# Nanobody replacements against an Hsp90 ATPase activator homologue

The target is an Activator of Hsp90 ATPase homologue 1/2-like C-terminal domain-containing protein from Actinomycetes.

Target sequence: MTVSMPRTVEVQRRAKAAPEVVFSYFTDAARHVLWQGTEASLDPRPGGTYAVRFMDRGWIRGEFVEVDPPRRLVFTWGVEIDEEIPDGIAALLPSSTIVEVDLTPDGDGTIIHVRHSGLPGAMAEAFTDQGWNHYTDRLVILLDGADPGPDPFPEIARSRR

Starting nanobody, numbered sequentially: QVQLQESGGGLVQAGGSLRVSCAASGRSLGRVINAWFRQAPGKEREFLAAMFYRGKTFYGDSVRGRFTISRDYAKNSVDLQLDGLRPEDTAVYYCAAMRMFFMFFFDEDDFYWGQGTQVTVSS

The predicted pose of the binder on its target:
Amino acid sequence: MTVSMPRTVEVQRRAKAAPEVVFSYFTDAARHVLWQGTEASLDPRPGGTYAVRFMDRGWIRGEFVEVDPPRRLVFTWGVEIDEEIPDGIAALLPSSTIVEVDLTPDGDGTIIHVRHSGLPGAMAEAFTDQGWNHYTDRLVILLDGADPGPDPFPEIARSRR
Amino acid sequence: QVQLQESGGGLVQAGGSLRVSCAASGRSLGRVINAWFRQAPGKEREFLAAMFYRGKTFYGDSVRGRFTISRDYAKNSVDLQLDGLRPEDTAVYYCAAMRMFFMFFFDEDDFYWGQGTQVTVSS
């Protein structure tokens, strides 16, 4: 009998932008889609909607829990997919996990700390770790004034046949 | 195009060790996630371990501390060292590889699977 323990993913990055600017990339739908997602519906207040279209596969869905500009966000997080996920690979139900974003001033820039907790097992941890590393790399490129280029994951999702 | 071949399975007594290996042939997949799974008769396939292209590793709860995933650069393989084996570890062990193009979730169709290698642990 296998017992699955909750897992946590943490990622830390430094960006050149001030905390107020970084915060807006998590809470402003037009800015969010520059680094993650193709559409977003974000109402950044406790109980407000957190929804980000993930490729042509589904939605990241949750709701904001804490919104403390420019320093801290907490929102719930899960995946609502358009298609069934294969057996043996954990699916994250909508709003089933917690993301905490803490922004700490660092000179002219910001230390971005993302903690994603409540993950239901090792596969969820592995793919969530991959996701945050990829998307926070893209976010930092943007915040540092460069172009991260097209996100290859949306194209791969559409052509996965 | 990409073919995965497991090796190193066999019969071992409880408490013993085995090393299973996964070699890839065919086109390079670039940045990949390499993973090991197992399936015992009558059970669902179970995730054991994964290694990302940057070397970060993840383990299932049932095998944490007993199994170790590593890359053998000389053999160009991804290996799973199986220590402290128990009769409950008896299964077919499968390696799998997936291109690192999926974030937060994945589709079985994006995995390349090996044929499996039998590990049998006797009392």
């Amino acid at each position: 009998m296998t017992v699955s323990m909750p897992r946590t993913v943490e990622v830390q990055r430094r960006a050149k932008a001030a905390p107020e600017v970084v915060f807006s990339y998590f809470t402003d739908a037009a800015r969010h889609v520059l680094w993650q997602g193709t559409e977003a519906s974000l109402d950044p207040r406790p109980g407000g909607t957190y929804a980000v279209r993930f490729m042509d596969r589904g939605w990241i869905r949750g709701e904001f829990v804490e919104v403390d500009p420019p320093r801290r966000l907490v929102f719930t997080w899960g995946v609502e997919i358009d298609e069934e996920i294969p057996d043996g690979i954990a699916a994250l139900l909508p709003s089933s996990t917690i993301v905490e974003v803490d922004l700490t001033p660092d000179g002219d820039g910001t230390i971005i700390h993302v903690r994603h907790s409540g993950l239901p097992g090792a596969m969820a941890e592995a793919f969530t770790d991959q996701g945050w590393n990829h998307y926070t790399d893209r976010l930092v490129i943007l915040l540092d004034g460069a172009d991260p280029g097209p996100d290859p994951f949306p194209e791969i999702a559409r052509s996965r046949r | 195009q990409v073919q995965l071949q497991e090796s190193g399975g066999g019969l071992v007594q409880a408490g013993g060790s085995l090393r299973v290996s996964c070699a890839a042939s065919g086109r390079s997949l670039g940045r990949v996630i390499n993973a090991w799974f197992r399936q015992a008769p009558g059970k669902e396939r179970e995730f054991l371990a994964a290694m990302f292209y940057r070397g970060k590793t993840f383990y299932g709860d049932s095998v944490r501390g007993r199994f170790t995933i590593s890359r053998d650069y000389a053999k160009n393989s991804v290996d799973l060292q199986l220590d402290g084996l128990r009769p409950e570890d008896t299964a077919v062990y499968y390696c799998a590889a997936m291109r690192m193009f999926f974030m937060f979730f994945f589709d079985e169709d994006d995995f390349y699977w090996g044929q499996g290698t039998q590990v049998t642990v006797s009392s």

All structures and binding changes here are computed predictions, not laboratory measurements.

## Candidate 1

Q: The starting nanobody is the first template, the best design so far. How does it fare with the replacements F58L, F101Y and D107N?

A: The result is a large predicted loss. In the template, binder F58 in CDR2 rests against target E125, A126 and D129. In CDR3, F101 meets target F153 and I156, and D107 forms a salt bridge with target R160. The candidate has no reliable placement, so the cause is unclear.

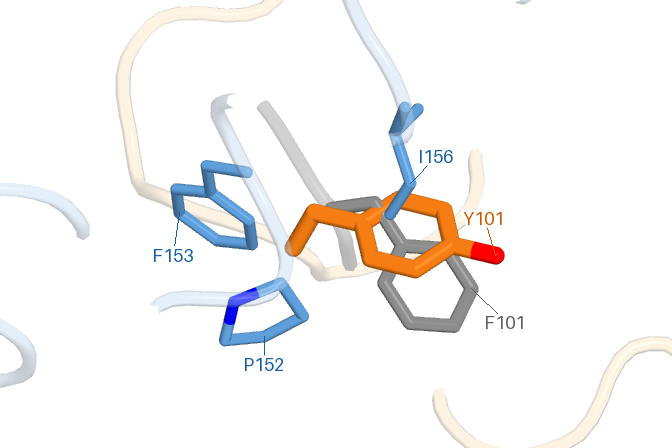
F101Y overlaid on the template's pose near target F153 and I156, with the old side chain gray, the new orange and target residues blue. In every panel, a dashed line is a polar contact in that particular model; the description keeps to bonds found in a majority of the models.

## Candidate 2

Q: What happens when CDR3 is trimmed by M103A, F105V and F106V?

A: Predicted binding is essentially unchanged. Binder A103 only grazes the target, where methionine lay along Q130, G131, H134, Y135 and F153. V105 retains target F54, V79 and I81, while V106 keeps only target F127. Smaller hydrophobic side chains apparently suffice here, but the template stays.

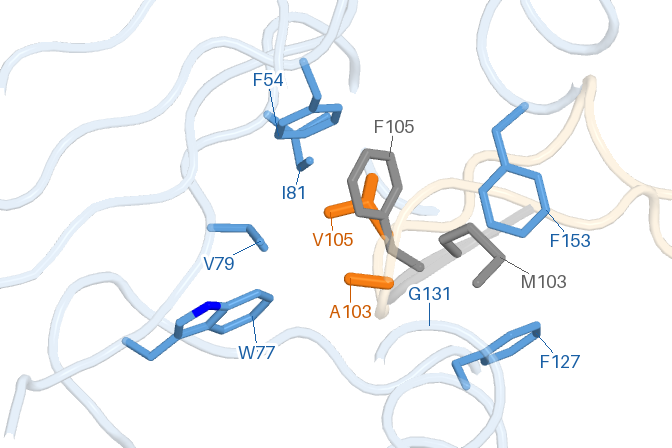
M103A and F105V near target F54, V79, I81 and G131.

## Candidate 3

Q: How does the template respond to F58R, Y59F and F101Y?

A: It becomes far less likely to bind, by the model, and its position is uncertain. Binder Y59 reached target R7 through a backbone hydrogen bond, which phenylalanine could also make. Suspicion therefore falls on the two replaced phenylalanines, both also changed in candidate 1.

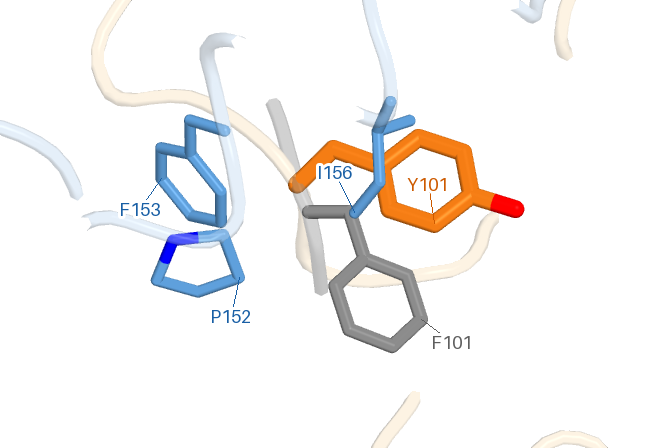
F101Y overlaid on the template's pose beside target P152, F153 and I156.

## Candidate 4

Q: What follows from F58M, M100T and E108Y?

A: A large predicted loss follows, with no dependable pose. Binder M100 touched target Q130, and E108 touched target P86. Flexible methionine may be a poor substitute for F58's flat ring against the target helix, although this replacement is not isolated.

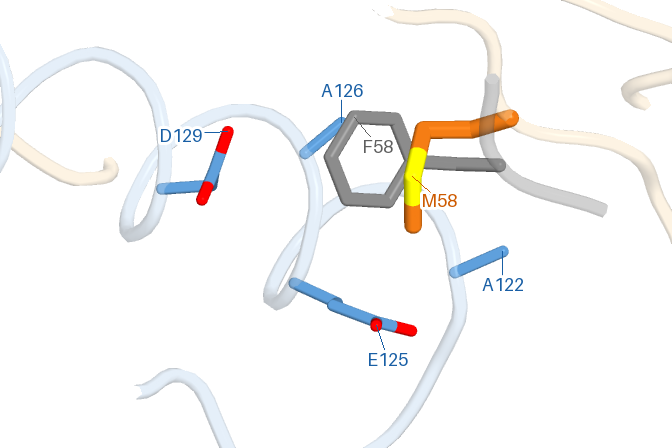
F58M beside target A122, E125, A126 and D129.

## Candidate 5

Q: What do M103S, F104L and F105G do together?

A: They bring a predicted loss. Binder F104 sat among target F54, W77, T128, G131, W132 and Y135, with a backbone hydrogen bond to F127. Leucine reaches only target F54, I60, W77 and V79. Binder S103 makes faint contact and G105 none that lasts, so stripping three neighbors probably leaves too little hydrophobic cover.

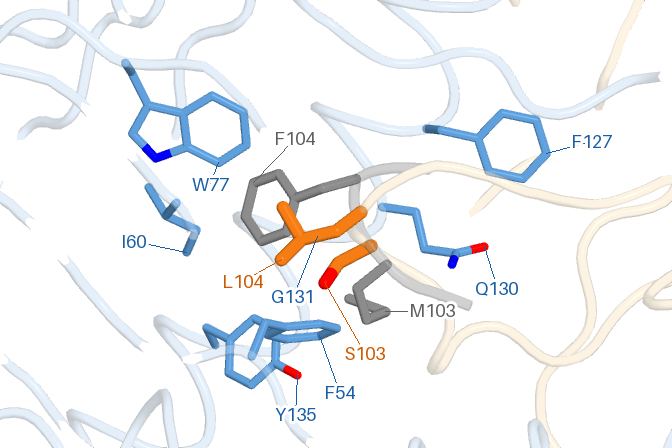
F104L and M103S near target F54, W77, G131 and Y135.

## Candidate 6

Q: How do F104T, F106V and D109E compare with the template?

A: The prediction is about level, so none is kept. Binder T104 contacts only target F54, V106 only target F127, and E109 gains a backbone hydrogen bond with target R160. Binder M103 now reaches target W77 and W132, perhaps compensating for the missing ring.

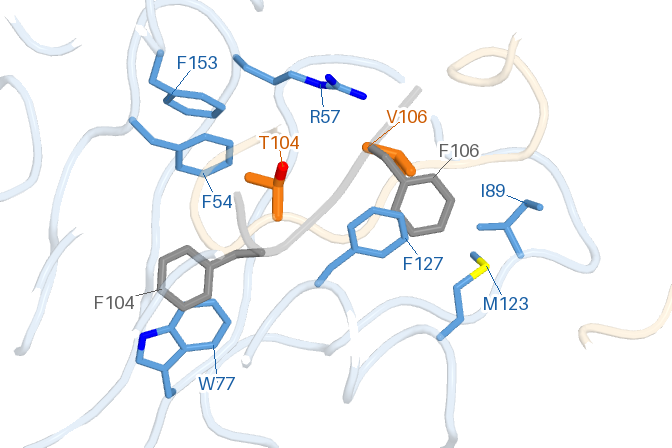
F104T and F106V near target F54, W77 and F127.

## Candidate 7

Q: What is the effect of I33N, K56N and F58M?

A: By the model, binding is much less likely, and no convincing complex emerges. Binder I33 in CDR1 lay against target F127 and Q130, and K56 in CDR2 paired with target D129. Asparagine offers neither the hydrophobic surface nor the charge, but the loss of F58 could also be responsible.

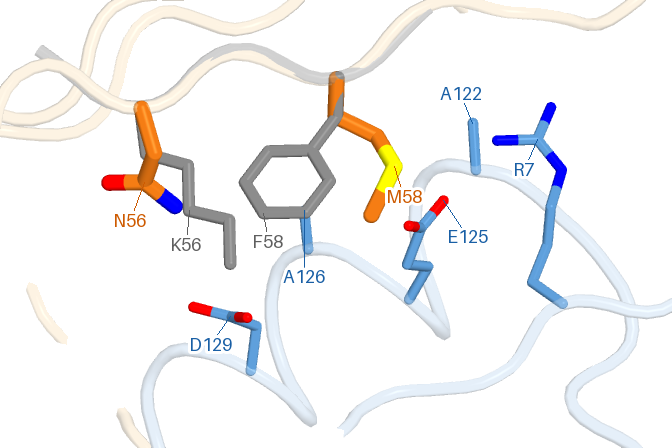
F58M and K56N overlaid on the template's pose near target E125, A126 and D129.

## Candidate 8

Q: Does D110N alone make a difference?

A: No clear change is predicted. Both side chains only brush target R160, suggesting that this binder charge contributes little in the current pose. The template stands.

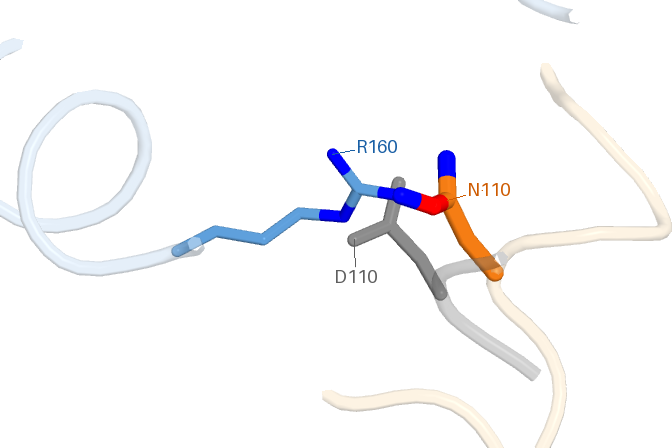
D110N near target R160, with the template overlaid on the new pose.

## Candidate 9

Q: What about F102S alone?

A: Predicted binding holds steady, and the template is retained. Binder F102 leaned on target R57 and made a backbone hydrogen bond with target Q130, whereas serine only skims the surface. This ring appears dispensable.

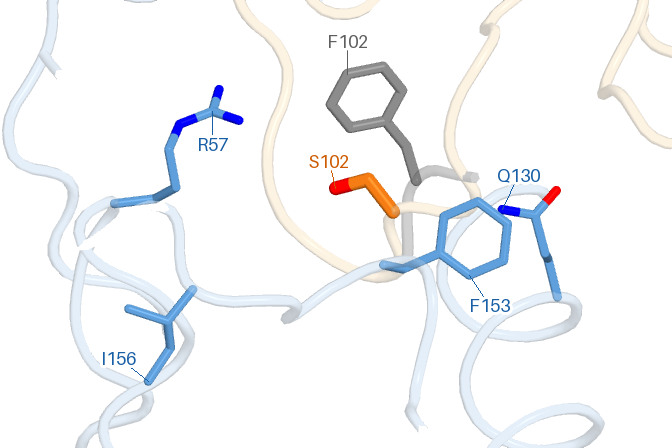
F102S near target R57, Q130 and F153.

## Candidate 10

Q: Where do F58L, F106P and D110L lead?

A: They lead to a large predicted loss and an unresolved placement. Binder F106 covered target I89, M123 and F127, and proline could distort its loop; D110 had little contact to lose. Every candidate lacking F58 has fared this way, which implicates that ring without proving it responsible.

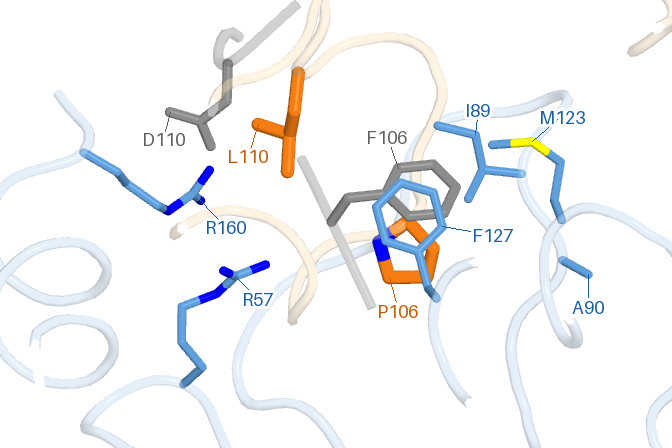
F106P and D110L overlaid on the template's pose near target M123, F127 and R160.

## Candidate 11

Q: What does the charge reversal R31D do in CDR1?

A: It gives a predicted gain and becomes the template. Neither side chain has lasting contact with the target, so the effect is presumably indirect. Elsewhere, binder F106 and F111 pick up target P86 while some other contacts lapse, changes that offer no clear explanation.

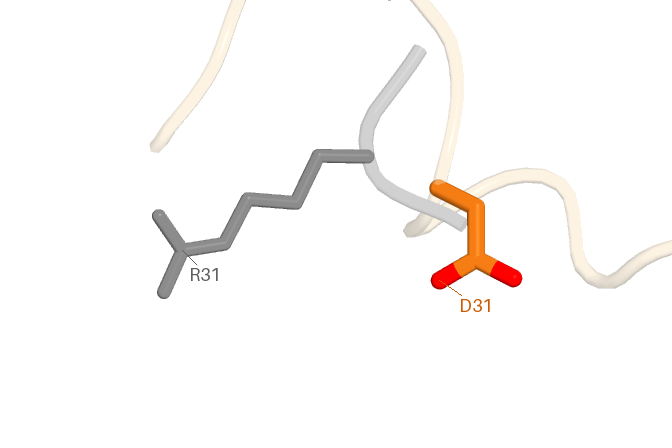
R31D with the previous template overlaid on the new pose and no target residue near enough to draw.

## Candidate 12

Q: How does this template fare with I33L, F105Y and D110E?

A: It is more likely to bind, by the model, and all three replacements carry forward. The pose shifts, and binder L33 meets target F127, where isoleucine only grazed Q130. Y105 keeps target F54, V79 and I81, adds I89 and A91, and hydrogen-bonds to R57. Binder E110 forms a salt bridge with target R57, whereas aspartate paired with R160. Any of these might contribute.

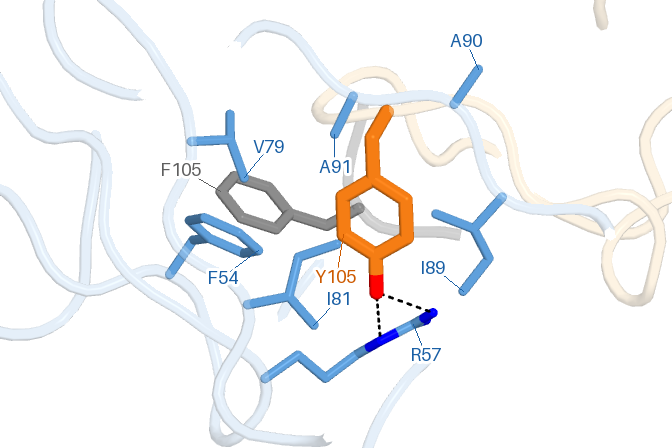
F105Y among target F54, R57, V79 and I81, with the previous template overlaid on the new pose.

## Candidate 13

Q: What comes of M103A, Y105V and E110D?

A: The outcome is a predicted loss. Binder A103 keeps only target F153, and V105 only target F54 and V79. The hydrogen bond from position 105 to target R57 disappears, as does the salt bridge from 110, possibly because aspartate is shorter. Together these losses may explain the decline.

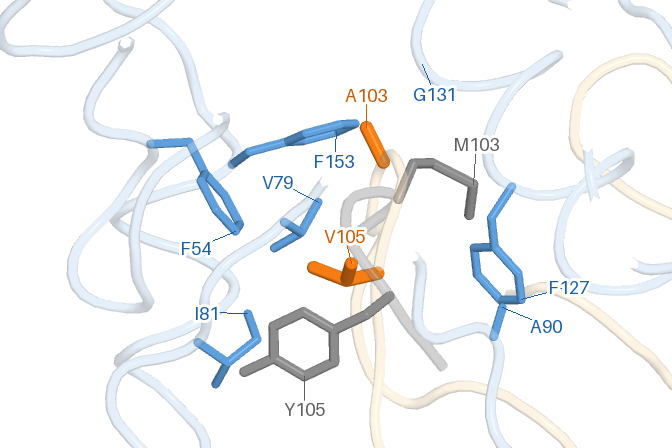
Y105V and M103A near target F54, V79 and F153.

## Candidate 14

Q: How do F106Y, E108Y and E110R perform?

A: The model rates this candidate less likely to bind. Binder positions 106 and 108 lose their backbone hydrogen bonds with target A90 and G88, respectively. R110 bonds to the backbone of target A157 but puts a positive charge beside target R57, plausibly turning attraction into repulsion.

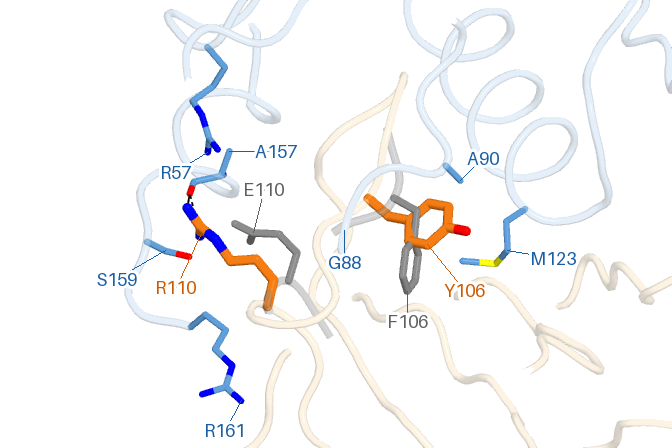
F106Y and E110R near target R57, A90, M123 and A157.

## Candidate 15

Q: What results from F101L, Y105V and F106V?

A: The predicted loss is large, and the pose moves. Binder L101 loses target H134 and scarcely reaches F153, V105 makes only glancing contacts, and V106 retains just target F127. Similar valines were tolerated in candidate 2, so the missing F101 ring or the combined trimming may be responsible.

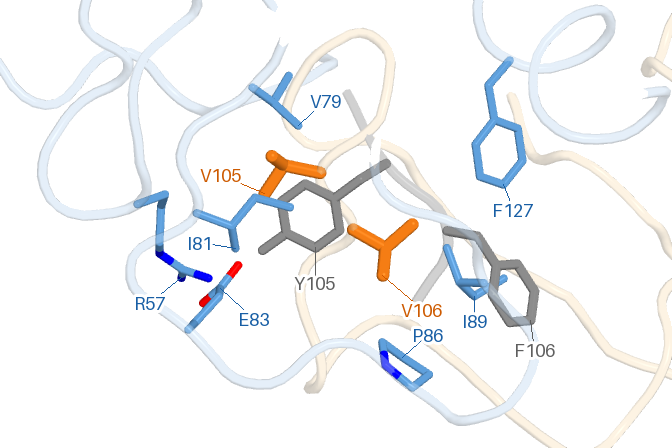
Y105V and F106V near target R57, I81 and F127.

## Candidate 16

Q: What happens with V32Y, R99P and Y105V?

A: This is a predicted gain, and all three are kept. Binder V105 contacts target F54, V79 and A91 but gives up the hydrogen bond to R57. Binder positions 32 and 99 have no sustained target contact before or after. Proline might stiffen CDR3, though the contacts do not explain the gain.

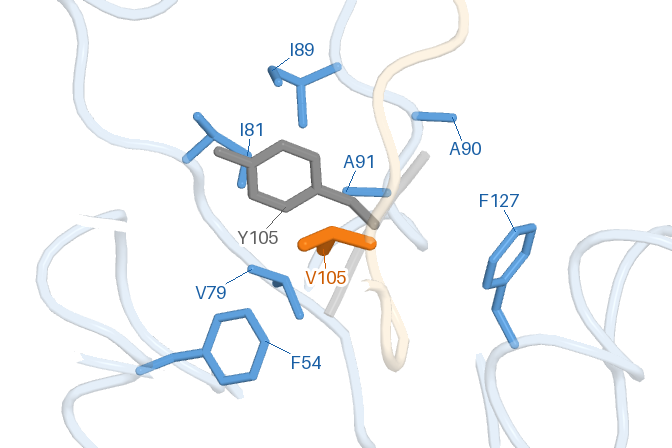
Y105V near target F54, V79 and A91.

## What the target wants

Candidate 16 is the best overall, a large predicted gain over the start with a confidently modelled interface. It carries R31D, V32Y, I33L, R99P, F105V and D110E.

Final sequence: QVQLQESGGGLVQAGGSLRVSCAASGRSLGDYLNAWFRQAPGKEREFLAAMFYRGKTFYGDSVRGRFTISRDYAKNSVDLQLDGLRPEDTAVYYCAAMPMFFMFVFDEDEFYWGQGTQVTVSS

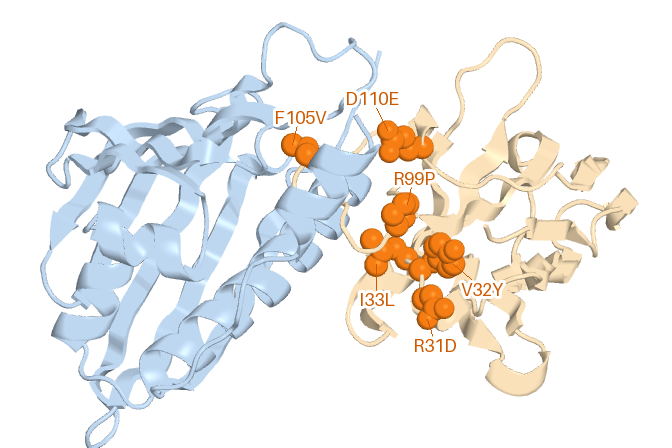
The final complex, with the target pale blue, the binder pale orange and side chains differing from the start as orange spheres.

The predictions favor hydrophobic cover along the target helix from A122 to Q130, supplied by binder F37, F47, F52, F58 and F106. They also favor keeping binder F101 against target F153 and I156. Every candidate replacing F58 or F101 shows a large predicted loss, though always alongside other replacements.

Binder M103 and F104 cover the region around target G131, W132 and W77, while valine can suffice at binder 105 against target F54 and V79. At the edges, binder K56 pairs with target D129, D61 with target R7, and E110 with target R160. Binder 102 needs no ring, and positions without direct contact, such as 31, can still matter.

The predictions argue against shrinking binder 103 to 105 all at once and, more tentatively, against a positive charge at binder 110 near the target's arginines.